Tuning a minibinder against a DUF2867 protein

A phenylalanine projected from a helix of the target, and the starting binder gathered side chains from both ends of its chain around the ring. The target was a DUF2867 domain-containing protein from Bacteroidota, and the binder was a 67-residue, three-helix miniprotein. Nothing was measured: all structures and outcomes here came from computer prediction.

Target sequence: MKITEIELNKEYLIAKQSKDISYSDVFQLRTTSLKEVPKPKDCMVAFFKAFSPFFIKLLLSREKIAKKMGLKTATKLTQKEREAHLNEFEGNIGDSIALFDVLDKSDIELLTGQRDKHLDFKLSFISYEEGDDKIMELATTVKIHNTLGKIYFFLVKPFHRYFMKKIFIKMEKEVTLIEKRRHDNTAN

Starting binder: MTFEELFEIAKKNPELADFVKEEVDDMLDDVENDPGMSPKDKRFALSRLRKFRKVALEAEKELKKRQ

That phenylalanine, target F154, belonged to a nonpolar patch with I151, L155, P158 and F159. Another stretch of the target offered F54 and L58 alongside positively charged residues. Each mutant was compared with the reference, meaning the best design up to that point.

The change D41->E lengthened a binder aspartate in helix 3 that hydrogen-bonded to target Y162, touched F163 and formed a salt bridge with K166. Predicted affinity decreased. Glutamate kept Y162 but lost the other partners, suggesting that the same charge was less useful on a longer side chain.

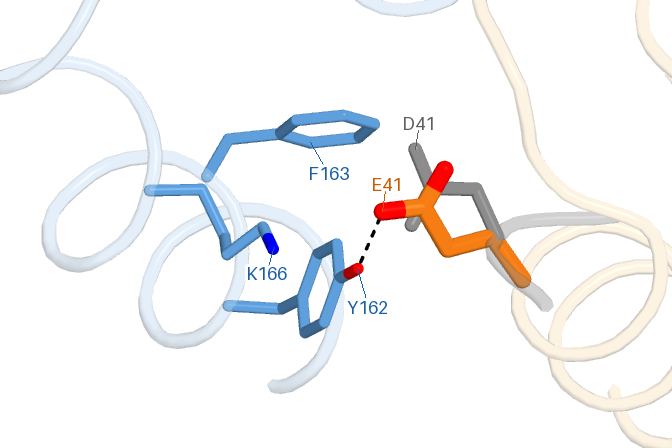
D41->E, with the old side chain gray, the new one orange, and target Y162, F163 and K166 blue. Throughout, dashed lines are the polar contacts of just the one model drawn; the discussion ignores those that don't recur across predictions.

In helix 2, E23->D shortened a binder glutamate that paired with target R62. Computed binding went down sharply, and the binder could not be placed reliably. Aspartate may have held its charge too near the nonpolar surface, whereas glutamate could reach out to the arginine.

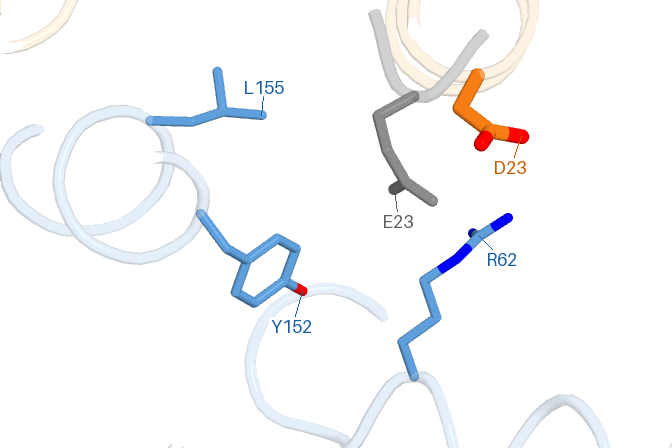
E23->D laid onto the reference pose, with target R62, Y152 and L155.

F19->E put an acid in place of a helix 2 ring that rested against target R62 and L148. The result was a large predicted loss, with no dependable binding geometry. Burying a charge beside leucine probably cost more than the nearby arginine could repay.

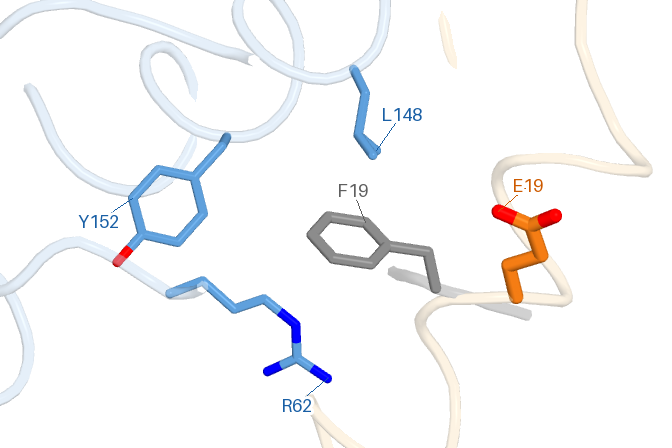
F19->E laid onto the reference pose, with target R62, L148 and Y152.

F19->V replaced the same ring, against target R62 and L148, with a small branched side chain. Predicted affinity was about the same. Valine still touched L148, so nonpolar character seemed to matter more here than size.

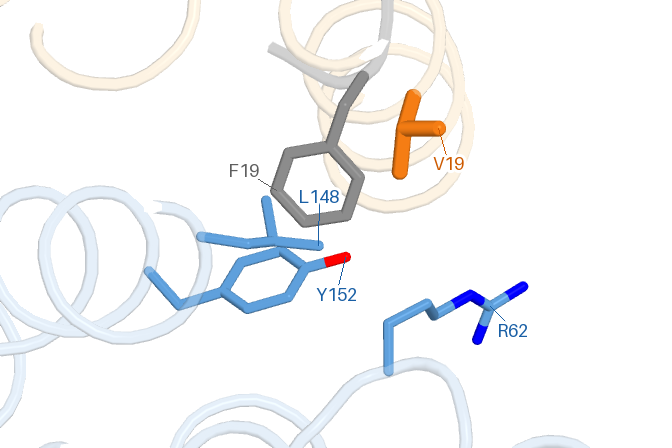
F19->V beside target R62, L148 and Y152.

Near the binder's N terminus, T2->I altered a loop threonine that only grazed target F154. This mutant was predicted to bind far more weakly, and its placement was uncertain. So faint a contact did not explain the loss, though threonine may have helped shape the start of helix 1.

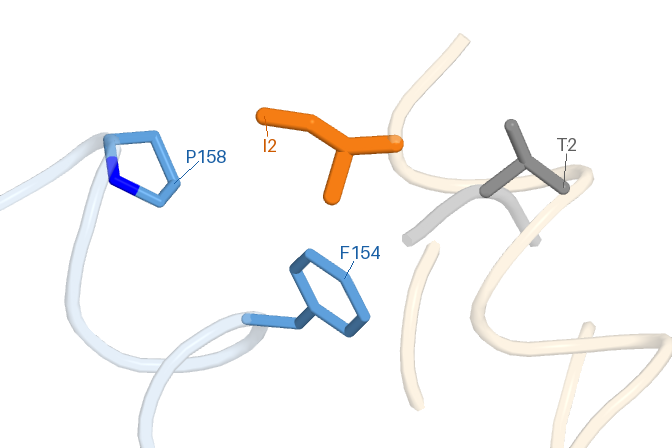
T2->I with target F154 and P158.

A45->L enlarged a helix 3 alanine lying against target F159. Computed binding hardly moved. Leucine also reached target F163, and binder L49 met target L155, but contacts with target I151, T147 and F54 slipped elsewhere. The gains and losses may have cancelled.

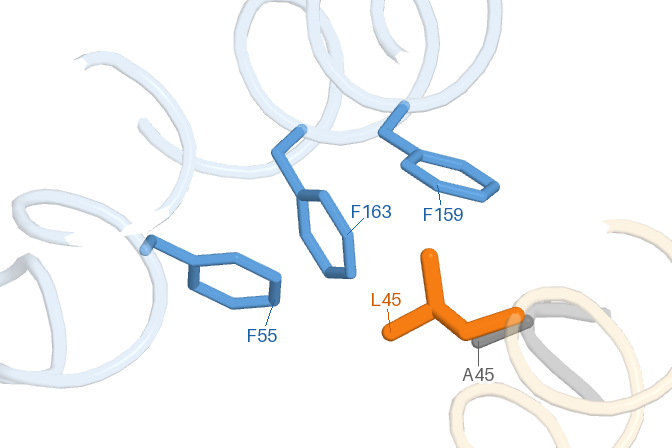
A45->L near target F55, F159 and F163.

M1->V shortened the binder's first residue, which lay across target K150, I151 and F154. Predicted affinity fell steeply, and no trustworthy arrangement of the complex emerged. Valine probably could not span the surface covered by the long, flexible methionine.

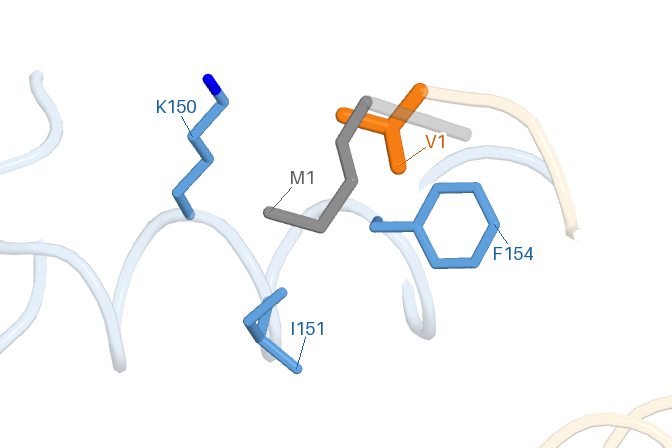
M1->V with target K150, I151 and F154.

E23->I exchanged the helix 2 glutamate that paired with target R62 for a nonpolar residue. The mutant was predicted to bind more tightly and became the reference, so later mutants carried I23. Isoleucine settled against target I65 and L155. Binder E22 and D26 formed salt bridges with target K68 and K64, respectively, while binder R48 lost its hydrogen bond to the backbone of target F154. Taken with the aspartate result, this suggested that position 23 faced a surface better served by nonpolar packing than by charge.

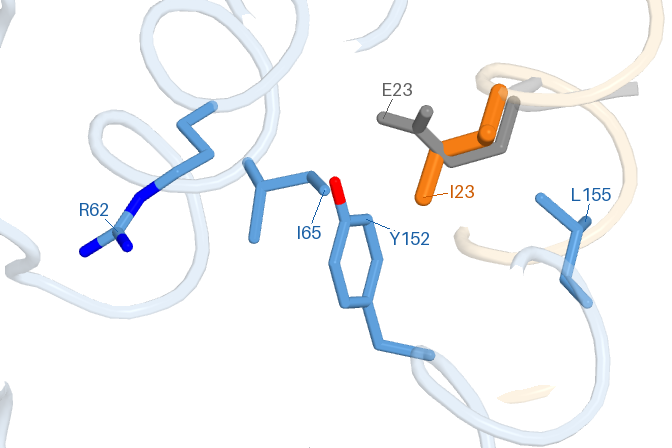
E23->I among target R62, I65, Y152 and L155.

In the loop after helix 2, D34->Q replaced an aspartate that touched target P53 and F54 and hydrogen-bonded to S52 and the F54 backbone. A predicted loss followed. Glutamine retained only P53, and binder M27 also parted from target F54. The short carboxylate was probably better placed to accept a hydrogen bond from the backbone.

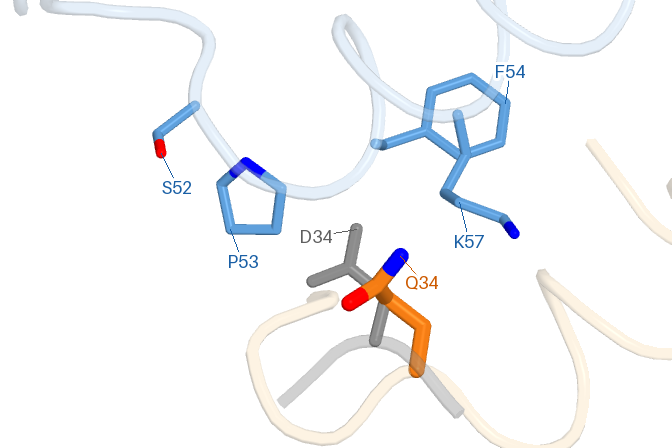
D34->Q with target S52, P53, F54 and K57.

In the same loop, M37->L altered a methionine that leaned on target F54. Predicted affinity stayed roughly level. Leucine touched target F163 instead, while binder F19 lost target L148 and binder M27 lost target L155. Either aromatic neighbor seemed an adequate partner for position 37.

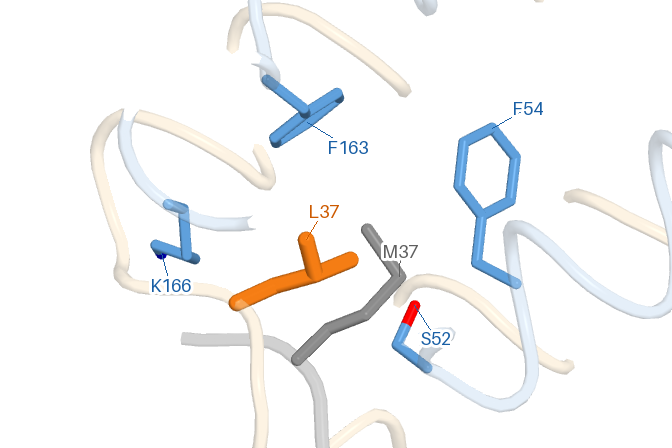
M37->L near target S52, F54, F163 and K166.

F44->L removed a helix 3 ring that covered target P158, F159 and Y162. There was no clear predicted gain or loss. Leucine merely brushed Y162, and helix 2 traded partners: binder I23 left target I65 for R62 and Y152, binder M27 also reached Y152, and the salt bridges from binder E22 and D26 disappeared. The new packing may have compensated, and neither the ring nor those bridges appeared indispensable.

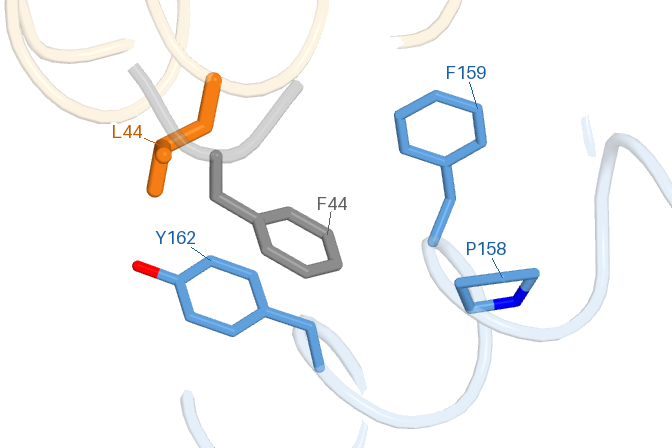
F44->L with target P158, F159 and Y162.

In helix 1, L6->R put a positive charge where leucine nestled against target I151 and F154. Computed binding dropped greatly, leaving the binder without a well-defined position. These nonpolar neighbors probably offered arginine nothing to replace the water it would have to shed.

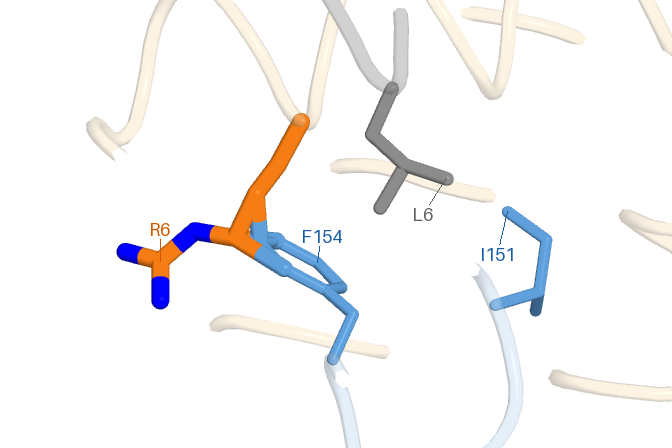
L6->R beside target I151 and F154.

R48->T shortened a helix 3 arginine that lay over target P158 and F159. Predicted affinity increased, and this mutant, carrying both I23 and T48, became the reference. Threonine kept the same partners, and binder M37 gained contact with target F163. Arginine had already lost its backbone hydrogen bond, so a compact neutral residue may have covered this nonpolar spot at lower cost.

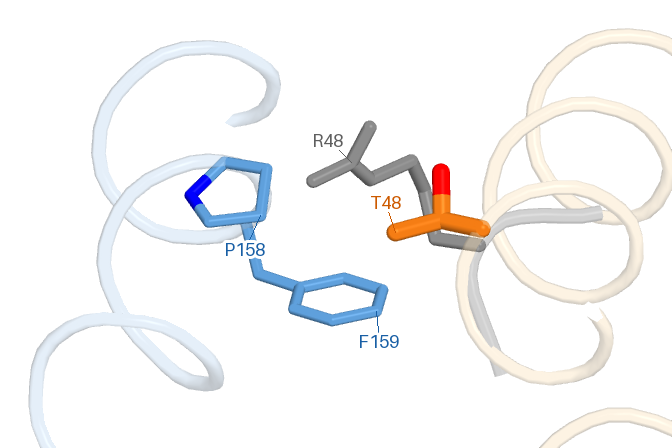
R48->T with target P158 and F159.

F52->M substituted a flexible chain for a helix 3 ring seated against target F154 and L155. The mutant was predicted to bind more weakly. Methionine reached the same residues, but binder M1 and L6 both lost target I151. The rigid ring may have braced the packing around it.

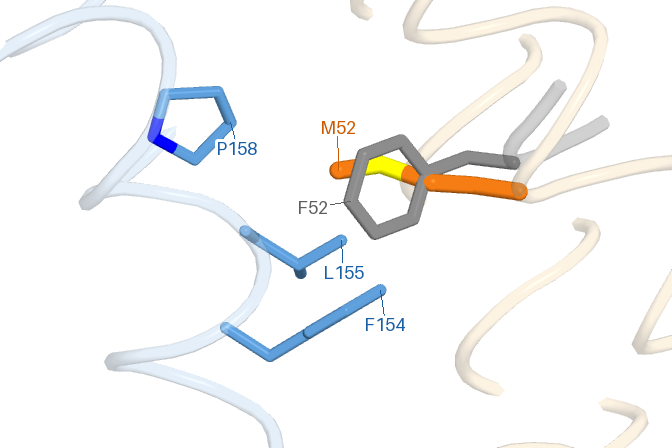
F52->M near target F154, L155 and P158.

T2->F placed an aromatic ring at the loop position where threonine lightly touched target F154. The predicted loss was large. The ring met target K157 and P158, and binder E5 and I9 made new contacts, but binder M1 lost its hold on target K150, I151 and F154. As perhaps with isoleucine, replacing threonine seemed to disturb the N terminus, and the added contacts did not make up for it.

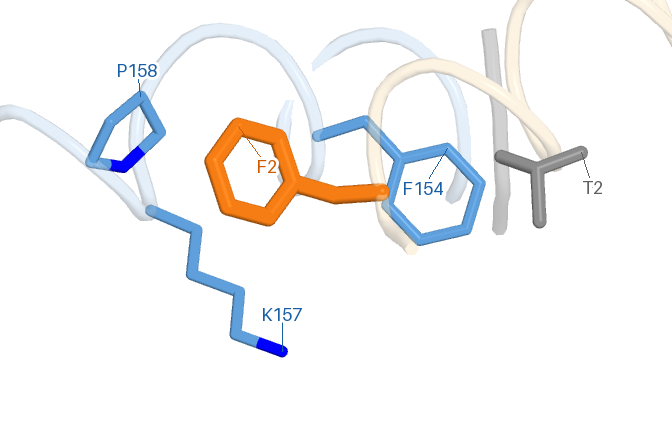
T2->F with target F154, K157 and P158.

K40->E reversed the charge of a helix 3 lysine that just skimmed target Y162. Computed binding was essentially unchanged, and the change was not kept. Glutamate formed a salt bridge with target K166, while binder F19 lost target L148. A charge pair at the rim competes with water, which may explain why it added little.

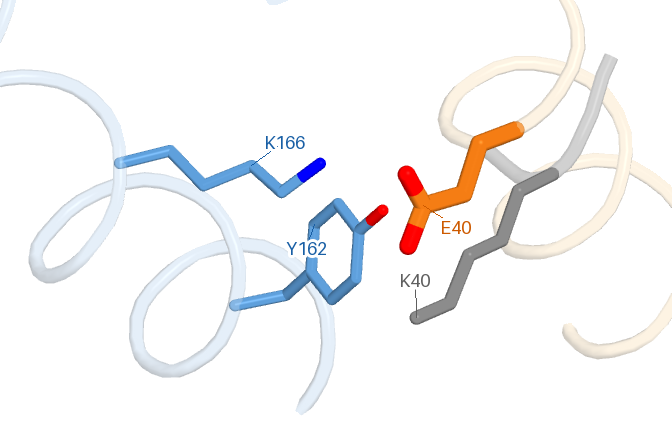
K40->E beside target Y162 and K166.

The best design overall combined E23->I and R48->T and was predicted to bind far more tightly than the starting binder.

Final binder: MTFEELFEIAKKNPELADFVKEIVDDMLDDVENDPGMSPKDKRFALSTLRKFRKVALEAEKELKKRQ

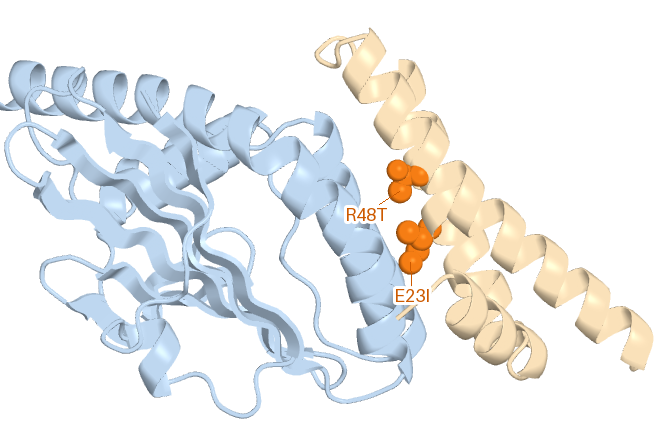
The final complex, with the target pale blue, the binder pale orange, and the side chains from E23->I and R48->T as orange spheres.

The predictions favored a binder that enclosed target I151, F154 and L155 in nonpolar side chains: a long methionine at binder position 1, leucine at 6, isoleucine at 23 and an aromatic ring at 52. They preferred threonine to arginine at 48, over target P158 and F159, and threonine to larger nonpolar residues at 2. Short aspartates suited the polar anchors, with binder D34 at the backbone of target F54 and binder D41 at target Y162 and K166. Binder positions 19, 37, 44 and 45 accepted the other nonpolar residues tried, and 40 accepted either charge. The changes to avoid, by these predictions, were a charge at 6 or 19, a short acid at 23, longer side chains at the aspartate anchors, and anything that drew binder M1 away from target F154.